# Mutations in a minibinder against a HicB family antitoxin

The binder covers a surface formed by a helix, a strand and neighbouring loops of a HicB family antitoxin from a Pyrinomonadaceae bacterium. The helix presents small hydrophobic side chains among charged ones, while the strand and adjoining loop offer backbone groups for hydrogen bonding. All structures and binding effects described here come from computation, not from measurement.

Target sequence: MNAAQYTYEAMWSEEERTFIARVTEFPSLAARGDSRGSSLRSLRRVVDAVVKDLAKSGEEIPEPSNGNKRGKK

Starting binder, 75 residues: SEEELKELARRLARKYRDRDDVASALFNFLEGMSASEEKRRESRKNLLHFLRAFYEENPDPEIEEAIRILEEFLA

Predicted complex (target, then binder):
Amino acid sequence: MNAAQYTYEAMWSEEERTFIARVTEFPSLAARGDSRGSSLRSLRRVVDAVVKDLAKSGEEIPEPSNGNKRGKK
Amino acid sequence: SEEELKELARRLARKYRDRDDVASALFNFLEGMSASEEKRRESRKNLLHFLRAFYEENPDPEIEEAIRILEEFLA
């Protein structure tokens, strides 16, 4: 399981006055940051933690939407 | 109680304010609490999974208490 293979995006939110990163495979998760990079890094850590616990609990882990992309450029 | 969990979340956010991942997870949870009932349950589940994983590396009685409360809500 590799959180790096999930689909991430970060956008500026005028309402929050911050960057908000989201991940397609976990629609309920988001992370904030004062830059695109920091928001994405924070989200990656959150997703890493959630996936780690799901695996330990034996619960279903969302599949990456581009799961066969590692074999292609 | 739900109010007790929110207070713990705010306290944890201050305590771990130099951990972007903790701040994001707690903020994400607090935002979700003002949404639909289905979204609230999802927010509690996500926070529980995060806190369990974080607790293993960062033991803290306040995190343990939050986990206990979340487990009660989701049982």

The starting binder meets this surface with its second and third helices. Each variant is made from, and compared with, the best design so far. Target residues are always identified as such, and all others belong to the binder.

## Valine in place of Phe27, threonine in place of Glu42

Phe27, in the second helix, lies against target Arg32, and Glu42, in the third, rests on target Ser28. Predicted binding is essentially unchanged, so the starting design is retained. Both smaller side chains only graze their former partners, while Glu31 gains a salt bridge to target Arg32 that may offset the lost packing.

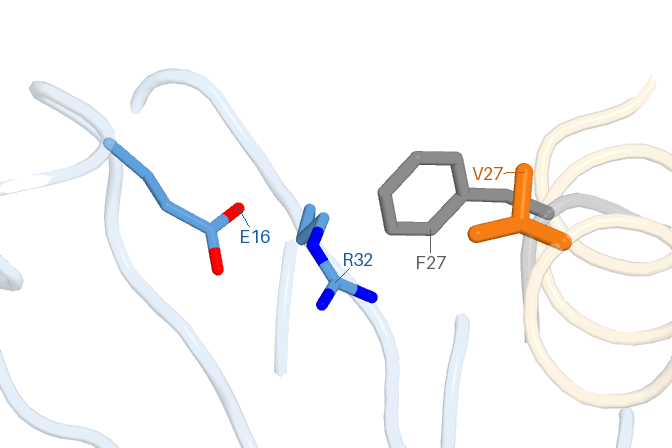
Valine in place of Phe27 near target Glu16 and Arg32, with the old side chain gray, the new one orange and target residues blue. Here and below, any dashes link polar atoms that lie close in one sampled model; a bond that most other predictions lack is treated as absent in the text.

## Leucine in place of Phe27, histidine in place of Tyr55

The Phe27 ring on target Arg32 is again replaced, along with Tyr55, a third-helix residue with no steady target contact. The predicted effect is neutral, and neither mutation is kept. Leu27 scarcely reaches target Arg32, His55 stays off the interface, and the Glu31 salt bridge reappears. An aromatic ring seems dispensable at position 27.

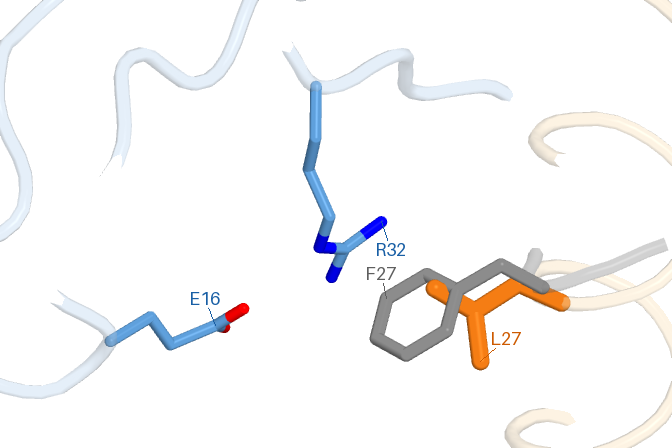
Leucine in place of Phe27, with target Glu16 and Arg32.

## Histidine in place of Glu42, threonine in place of Glu56

Glu42 touches target Ser28, and Glu56, farther along the third helix, forms salt bridges with target Lys52 and Lys56. This variant is expected to be a weaker binder and is set aside. His42 and Thr56 only brush target Ser28 and Lys56, respectively. Removing the negative charge beside the lysines is a plausible cause, which a new salt bridge from Lys45 to target Glu59 apparently cannot offset.

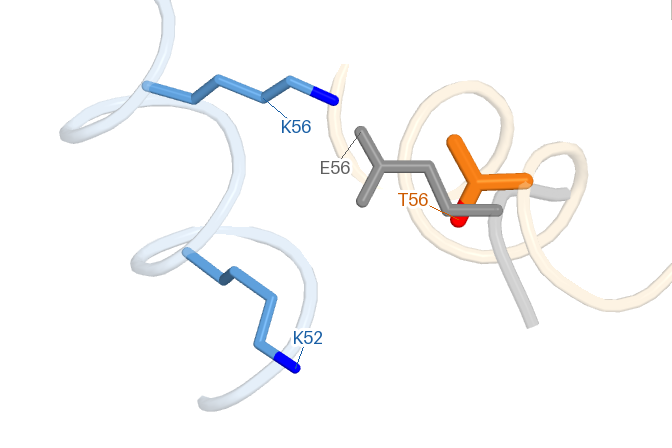
Threonine in place of Glu56, with target Lys52 and Lys56.

## Asparagine in place of Ser24, proline in place of Glu37

Ser24, in the second helix, sits against target Ala31 and hydrogen-bonds to target Ser42 and the backbone of target Arg32. Glu37, early in the third helix, has no lasting target contact. Predicted binding is improved, and both mutations are carried forward. Asn24 keeps the same partners, Pro37 gains none, and Asp21 loses its backbone hydrogen bond to target Ser42. The longer amide may bridge the target's strand and helix more comfortably, or proline may stiffen the start of its helix.

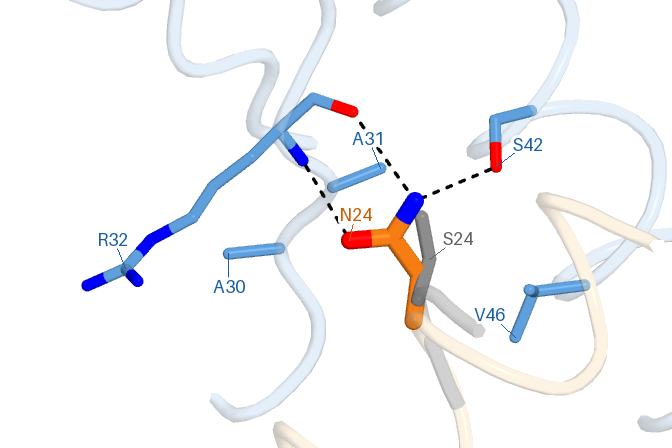
Asparagine in place of Ser24, with target Ala30, Ala31, Arg32, Ser42 and Val46.

## Leucine in place of Phe27, aspartate in place of Glu62

Phe27 still lies on target Arg32, whereas Glu62, in the fourth helix, is off the interface. The pair is predicted to stabilize the complex and joins the best design so far. Leu27 now packs against target Arg32, Asp62 makes no contact, and Asn46 gains a hydrogen bond to target Ser28. Because the earlier leucine variant was neutral, the gain may depend on Asp62 or on the mutations adopted since.

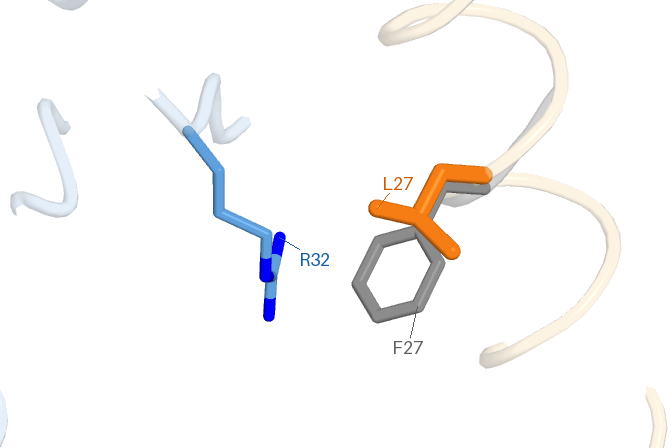
Leucine in place of Phe27, beside target Arg32.

## Phenylalanine in place of Leu27, valine in place of Asn28

Leu27 contacts target Arg32, and its neighbour Asn28 touches target Ala30 and hydrogen-bonds to its backbone. The predicted effect is negative, so both are retained. Phe27 and Val28 preserve the packing, but valine's side chain cannot hydrogen-bond, and the bond from Asn46 to target Ser28 also disappears. Lost polar contacts are a likely cause, although the restored ring could contribute.

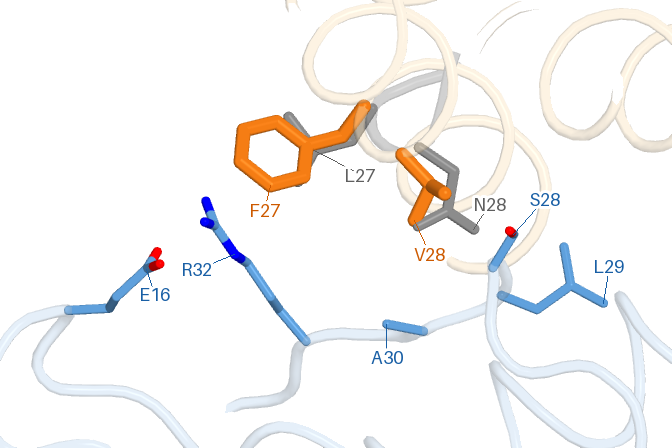
Valine in place of Asn28 and phenylalanine in place of Leu27, with target Glu16, Ser28, Leu29, Ala30 and Arg32.

## Arginine in place of Glu3, isoleucine in place of Phe29

Neither Glu3, in the first helix, nor Phe29, in the second, steadily touches the target. The variant is expected to be a stronger binder and becomes the best design so far. The new residues also make no contact, but Ala25 now meets target Val46. Asn28 leaves target Ala30 and bonds to the backbone of target Ser28, while Asn46 loses its bond to that serine. Isoleucine may let the second helix settle differently, though its effect is not separated from that of Arg3.

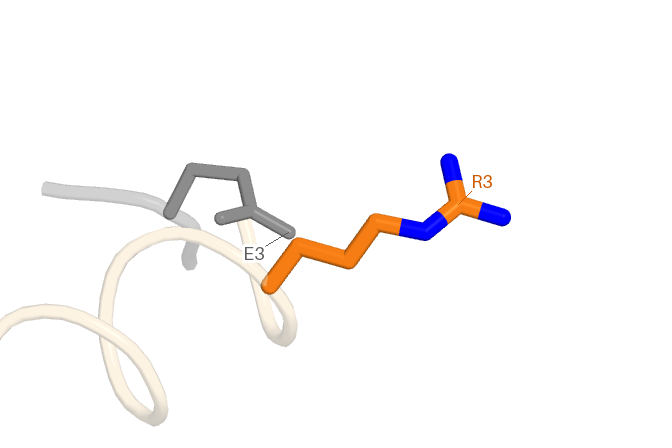
Arginine in place of Glu3, with no target residue close enough to draw.

## Glutamine in place of Arg19, glycine in place of Ser34

Arg19 and Ser34 occupy the loops flanking the second helix, without steady target contacts. Predicted binding is sharply reduced, and the variant is discarded. Both positions stay off the interface, but Asn28 loses its bond to the backbone of target Ser28. Altered loops, perhaps loosened by glycine, could shift the helix between them.

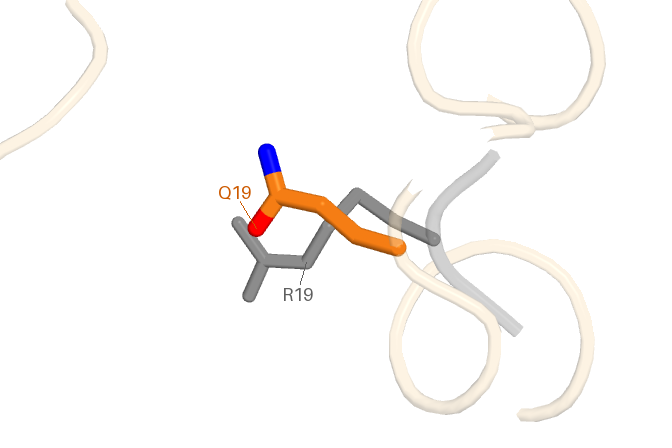
Glutamine in place of Arg19, with no target residue within drawing range.

## Glutamine in place of Arg19, glutamate in place of Ala35

The mutation at Arg19 is now paired with one at Ala35, another loop residue without a target partner. The predicted effect is strongly negative, and neither is kept. No contact changes to explain it. Glutamine at position 19 is common to this variant and the previous one, suggesting that the arginine matters, although it is never changed alone.

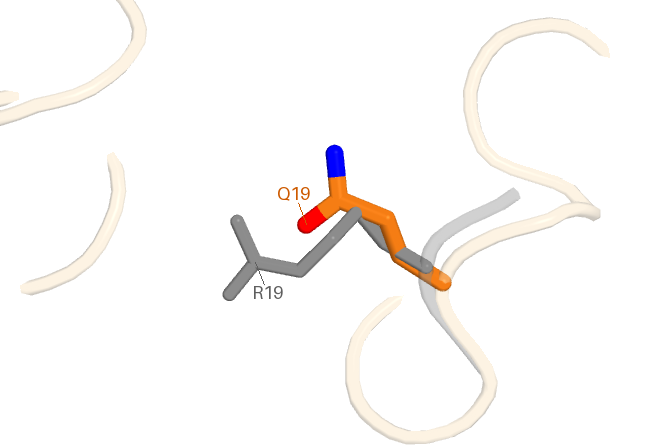
Glutamine in place of Arg19, without nearby target residues.

## Lysine in place of Asp20, tyrosine in place of Phe50

Asp20, in the second helix, makes a backbone hydrogen bond with target Ser42. Phe50, in the third, covers target Val46 and Ala49. These mutations are predicted to destabilize the complex greatly and are dropped. Lys20 only skims target Ser38 and Ser42, while Tyr50 keeps the ring's contacts. Lysine may be repelled by target Arg45, and the tyrosine hydroxyl may be costly to bury on a hydrophobic patch.

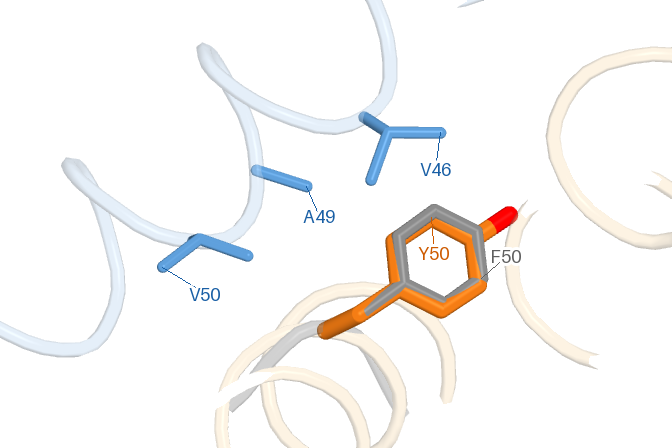
Tyrosine in place of Phe50, with target Val46, Ala49 and Val50.

## Arginine in place of Glu2, serine in place of Asn58

Glu2, in the first helix, and Asn58, in the loop after the third, both lack steady target contacts. The predicted effect is positive, and both mutations are adopted. The interface contacts stay the same and do not explain the gain, which might arise from the binder's own conformation or charge.

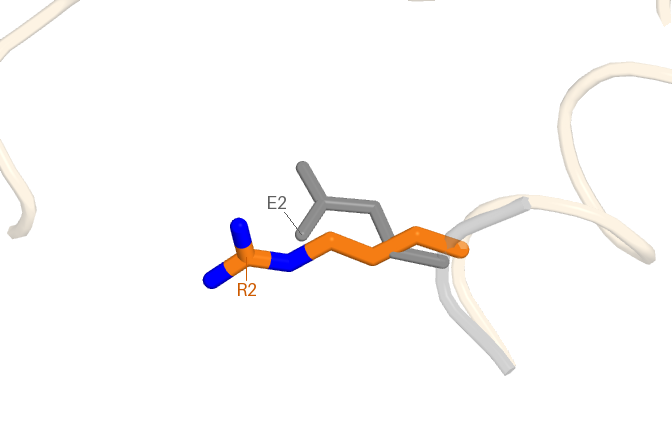
Arginine in place of Glu2, with no target residue near enough to show.

## Aspartate in place of Glu31, lysine in place of Glu64

Glu31, in the second helix, forms a salt bridge with target Arg32, while Glu64, in the fourth, has no target partner. A weaker binder is expected, so the glutamates stay. Asp31 maintains the bridge and Lys64 makes no contact, but Leu27 loses its packing against target Ala30. Reaching the arginine with a shorter acid may pull the helix out of position.

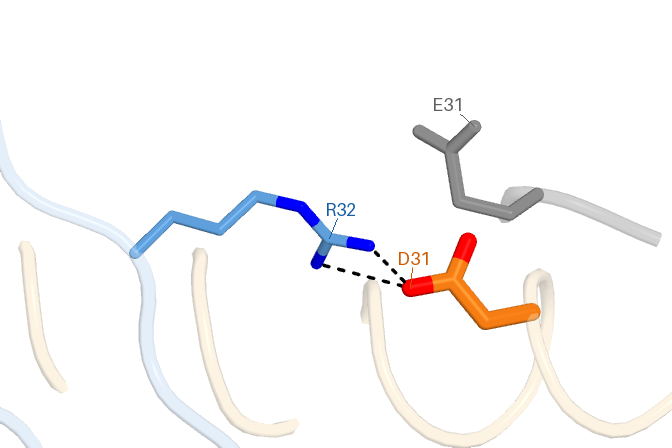
Aspartate in place of Glu31 beside target Arg32, with the old binder laid onto the new pose.

## Glutamate in place of Arg10, aspartate in place of Glu31

Arg10 sits in the first helix, off the interface, and Glu31 pairs with target Arg32. Predicted binding is greatly reduced, and neither mutation is kept. Again the salt bridge survives while Leu27 leaves target Ala30. Glu10 makes no target contact, so the charge reversal may add to the loss by disturbing interactions within the binder.

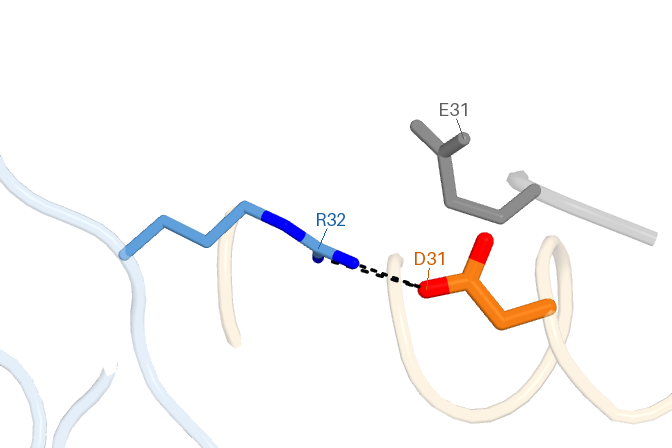
Aspartate in place of Glu31, with target Arg32.

## Aspartate in place of Asn24 and of Glu42

Asn24 lies on target Ala31 and bonds to target Ser42 and the backbone of target Arg32. Glu42 now hydrogen-bonds to target Ser28. This variant is expected to be a much weaker binder and is not retained. Asp24 keeps its partners, but Asp42 hardly reaches the serine. Leu27 also loses target Ala30, and Asn28 its bond to target Ser28. A partly buried charge at position 24, a shorter reach at 42, or both could be responsible.

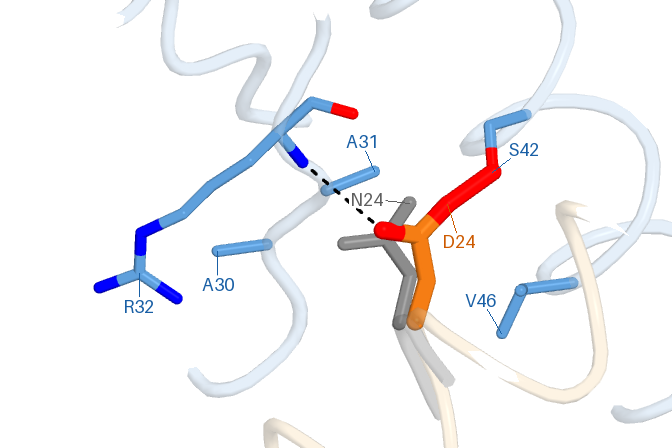
Aspartate in place of Asn24, with target Ala30, Ala31, Arg32, Ser42 and Val46.

## Tryptophan in place of Arg44, lysine in place of Glu64

Arg44, in the third helix, and Glu64, in the fourth, make no steady target contacts. The pair is predicted to destabilize the complex severely and is discarded. Neither replacement engages the target, yet Ala25, Leu27 and Asn28 lose their contacts with target Val46, Ala30 and Ser28, respectively. The bulky ring may disturb helix packing, but Lys64, also present in an earlier unfavorable variant, could share the responsibility.

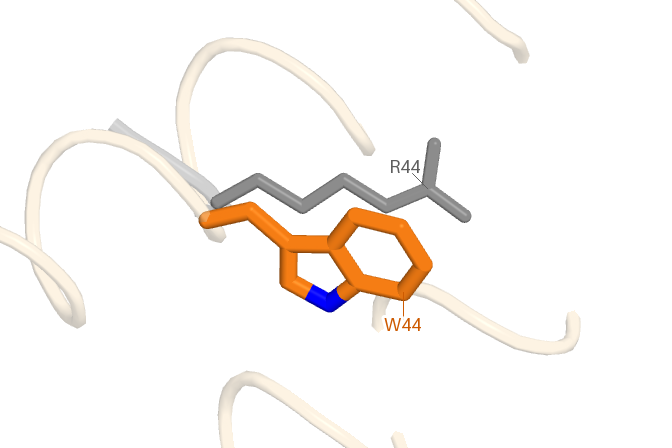
Tryptophan in place of Arg44, with no target residue close enough to appear.

## Tyrosine in place of Asn46, isoleucine in place of Phe50

Asn46 rests on target Leu29, and Phe50, one helical turn away, covers target Val46 and Ala49. The predicted effect is strongly negative, so both stay. The variant cannot be placed reliably on the target, leaving its contacts unknown. Tyrosine may crowd the target loop, and isoleucine may cover the hydrophobic patch poorly.

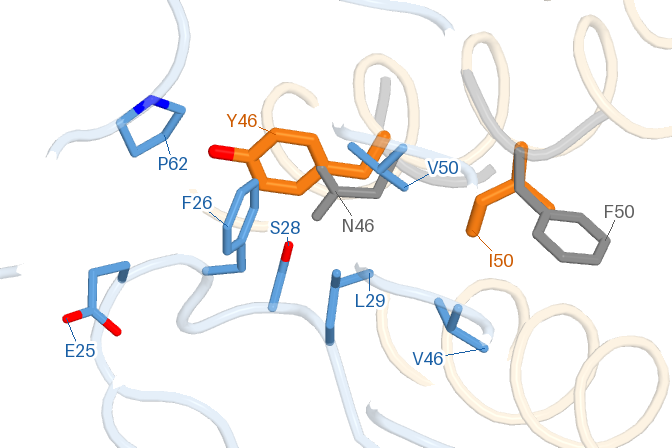
Tyrosine in place of Asn46 and isoleucine in place of Phe50, with target Glu25, Phe26, Ser28, Leu29, Val46, Val50 and Pro62.

## Aspartate in place of Glu31, leucine in place of Asn46

Glu31 pairs with target Arg32, and Asn46 touches target Leu29. Predicted binding is markedly reduced, and the mutations are not adopted. Asp31 keeps the salt bridge, and Leu46 spreads across target Phe26, Ser28 and Leu29. However, Leu27 loses target Ala30 and Arg32, and Asn28 shifts from target Ser28 back to target Ala30. The added hydrophobic contact apparently fails to compensate for a shifted second helix, to which either mutation may contribute.

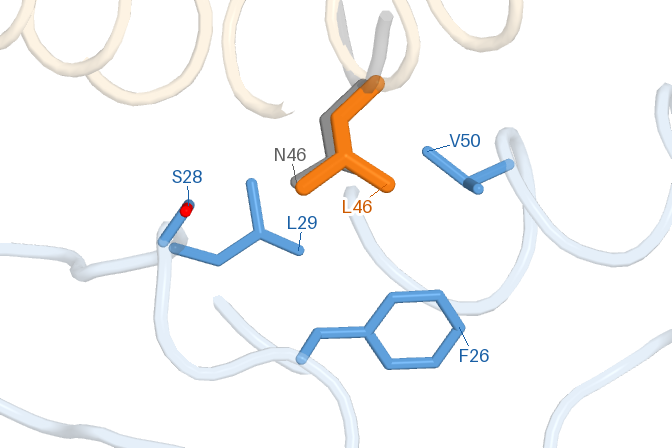
Leucine in place of Asn46, with target Phe26, Ser28, Leu29 and Val50.

## The resulting design

The best design overall carries Arg2, Arg3, Asn24, Leu27, Ile29, Pro37, Ser58 and Asp62. It is expected to be a much stronger binder than the starting design, and its interface is modelled with confidence. Of these mutations, only Asn24 and Leu27 steadily touch the target.

Final sequence: SRRELKELARRLARKYRDRDDVANALLNILEGMSASPEKRRESRKNLLHFLRAFYEESPDPDIEEAIRILEEFLA

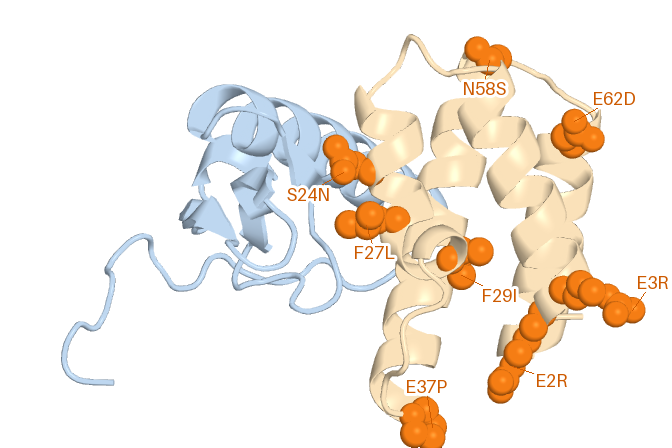
The whole final complex, with the target pale blue, the binder pale orange and side chains that differ from the start as orange spheres.

## What this target wants from a binder

Along the binder's second helix, the predictions favor a neutral hydrogen-bonding residue at position 24, between the target's strand and helix, and an amide at 28 to meet the target's loop backbone. Leucine suits position 27, over target Ala30 and Arg32. Acids face the target's arginines, with Asp20 near target Arg45 and the longer Glu31 reaching target Arg32.

Along the third helix, the predictions favor phenylalanine at 50 on target Val46 and Ala49, a compact polar residue at 46, and glutamates at 42 and 56 for target Ser28 and the target lysines. His49 and Arg52 engage target Asp53, while Ala25 and Ala53 fit against the target helix, although these positions are not varied.

The predictions disfavor variants with shortened acids at 31 or 42, a charge at 24, lysine at 20, larger hydrophobic residues at 46, or a replacement for Phe50. They also disfavor variants that replace Arg10, Arg19 or Arg44, despite the lack of direct target contact there. Because every mutation is tested in a pair, these preferences for individual positions remain inferences.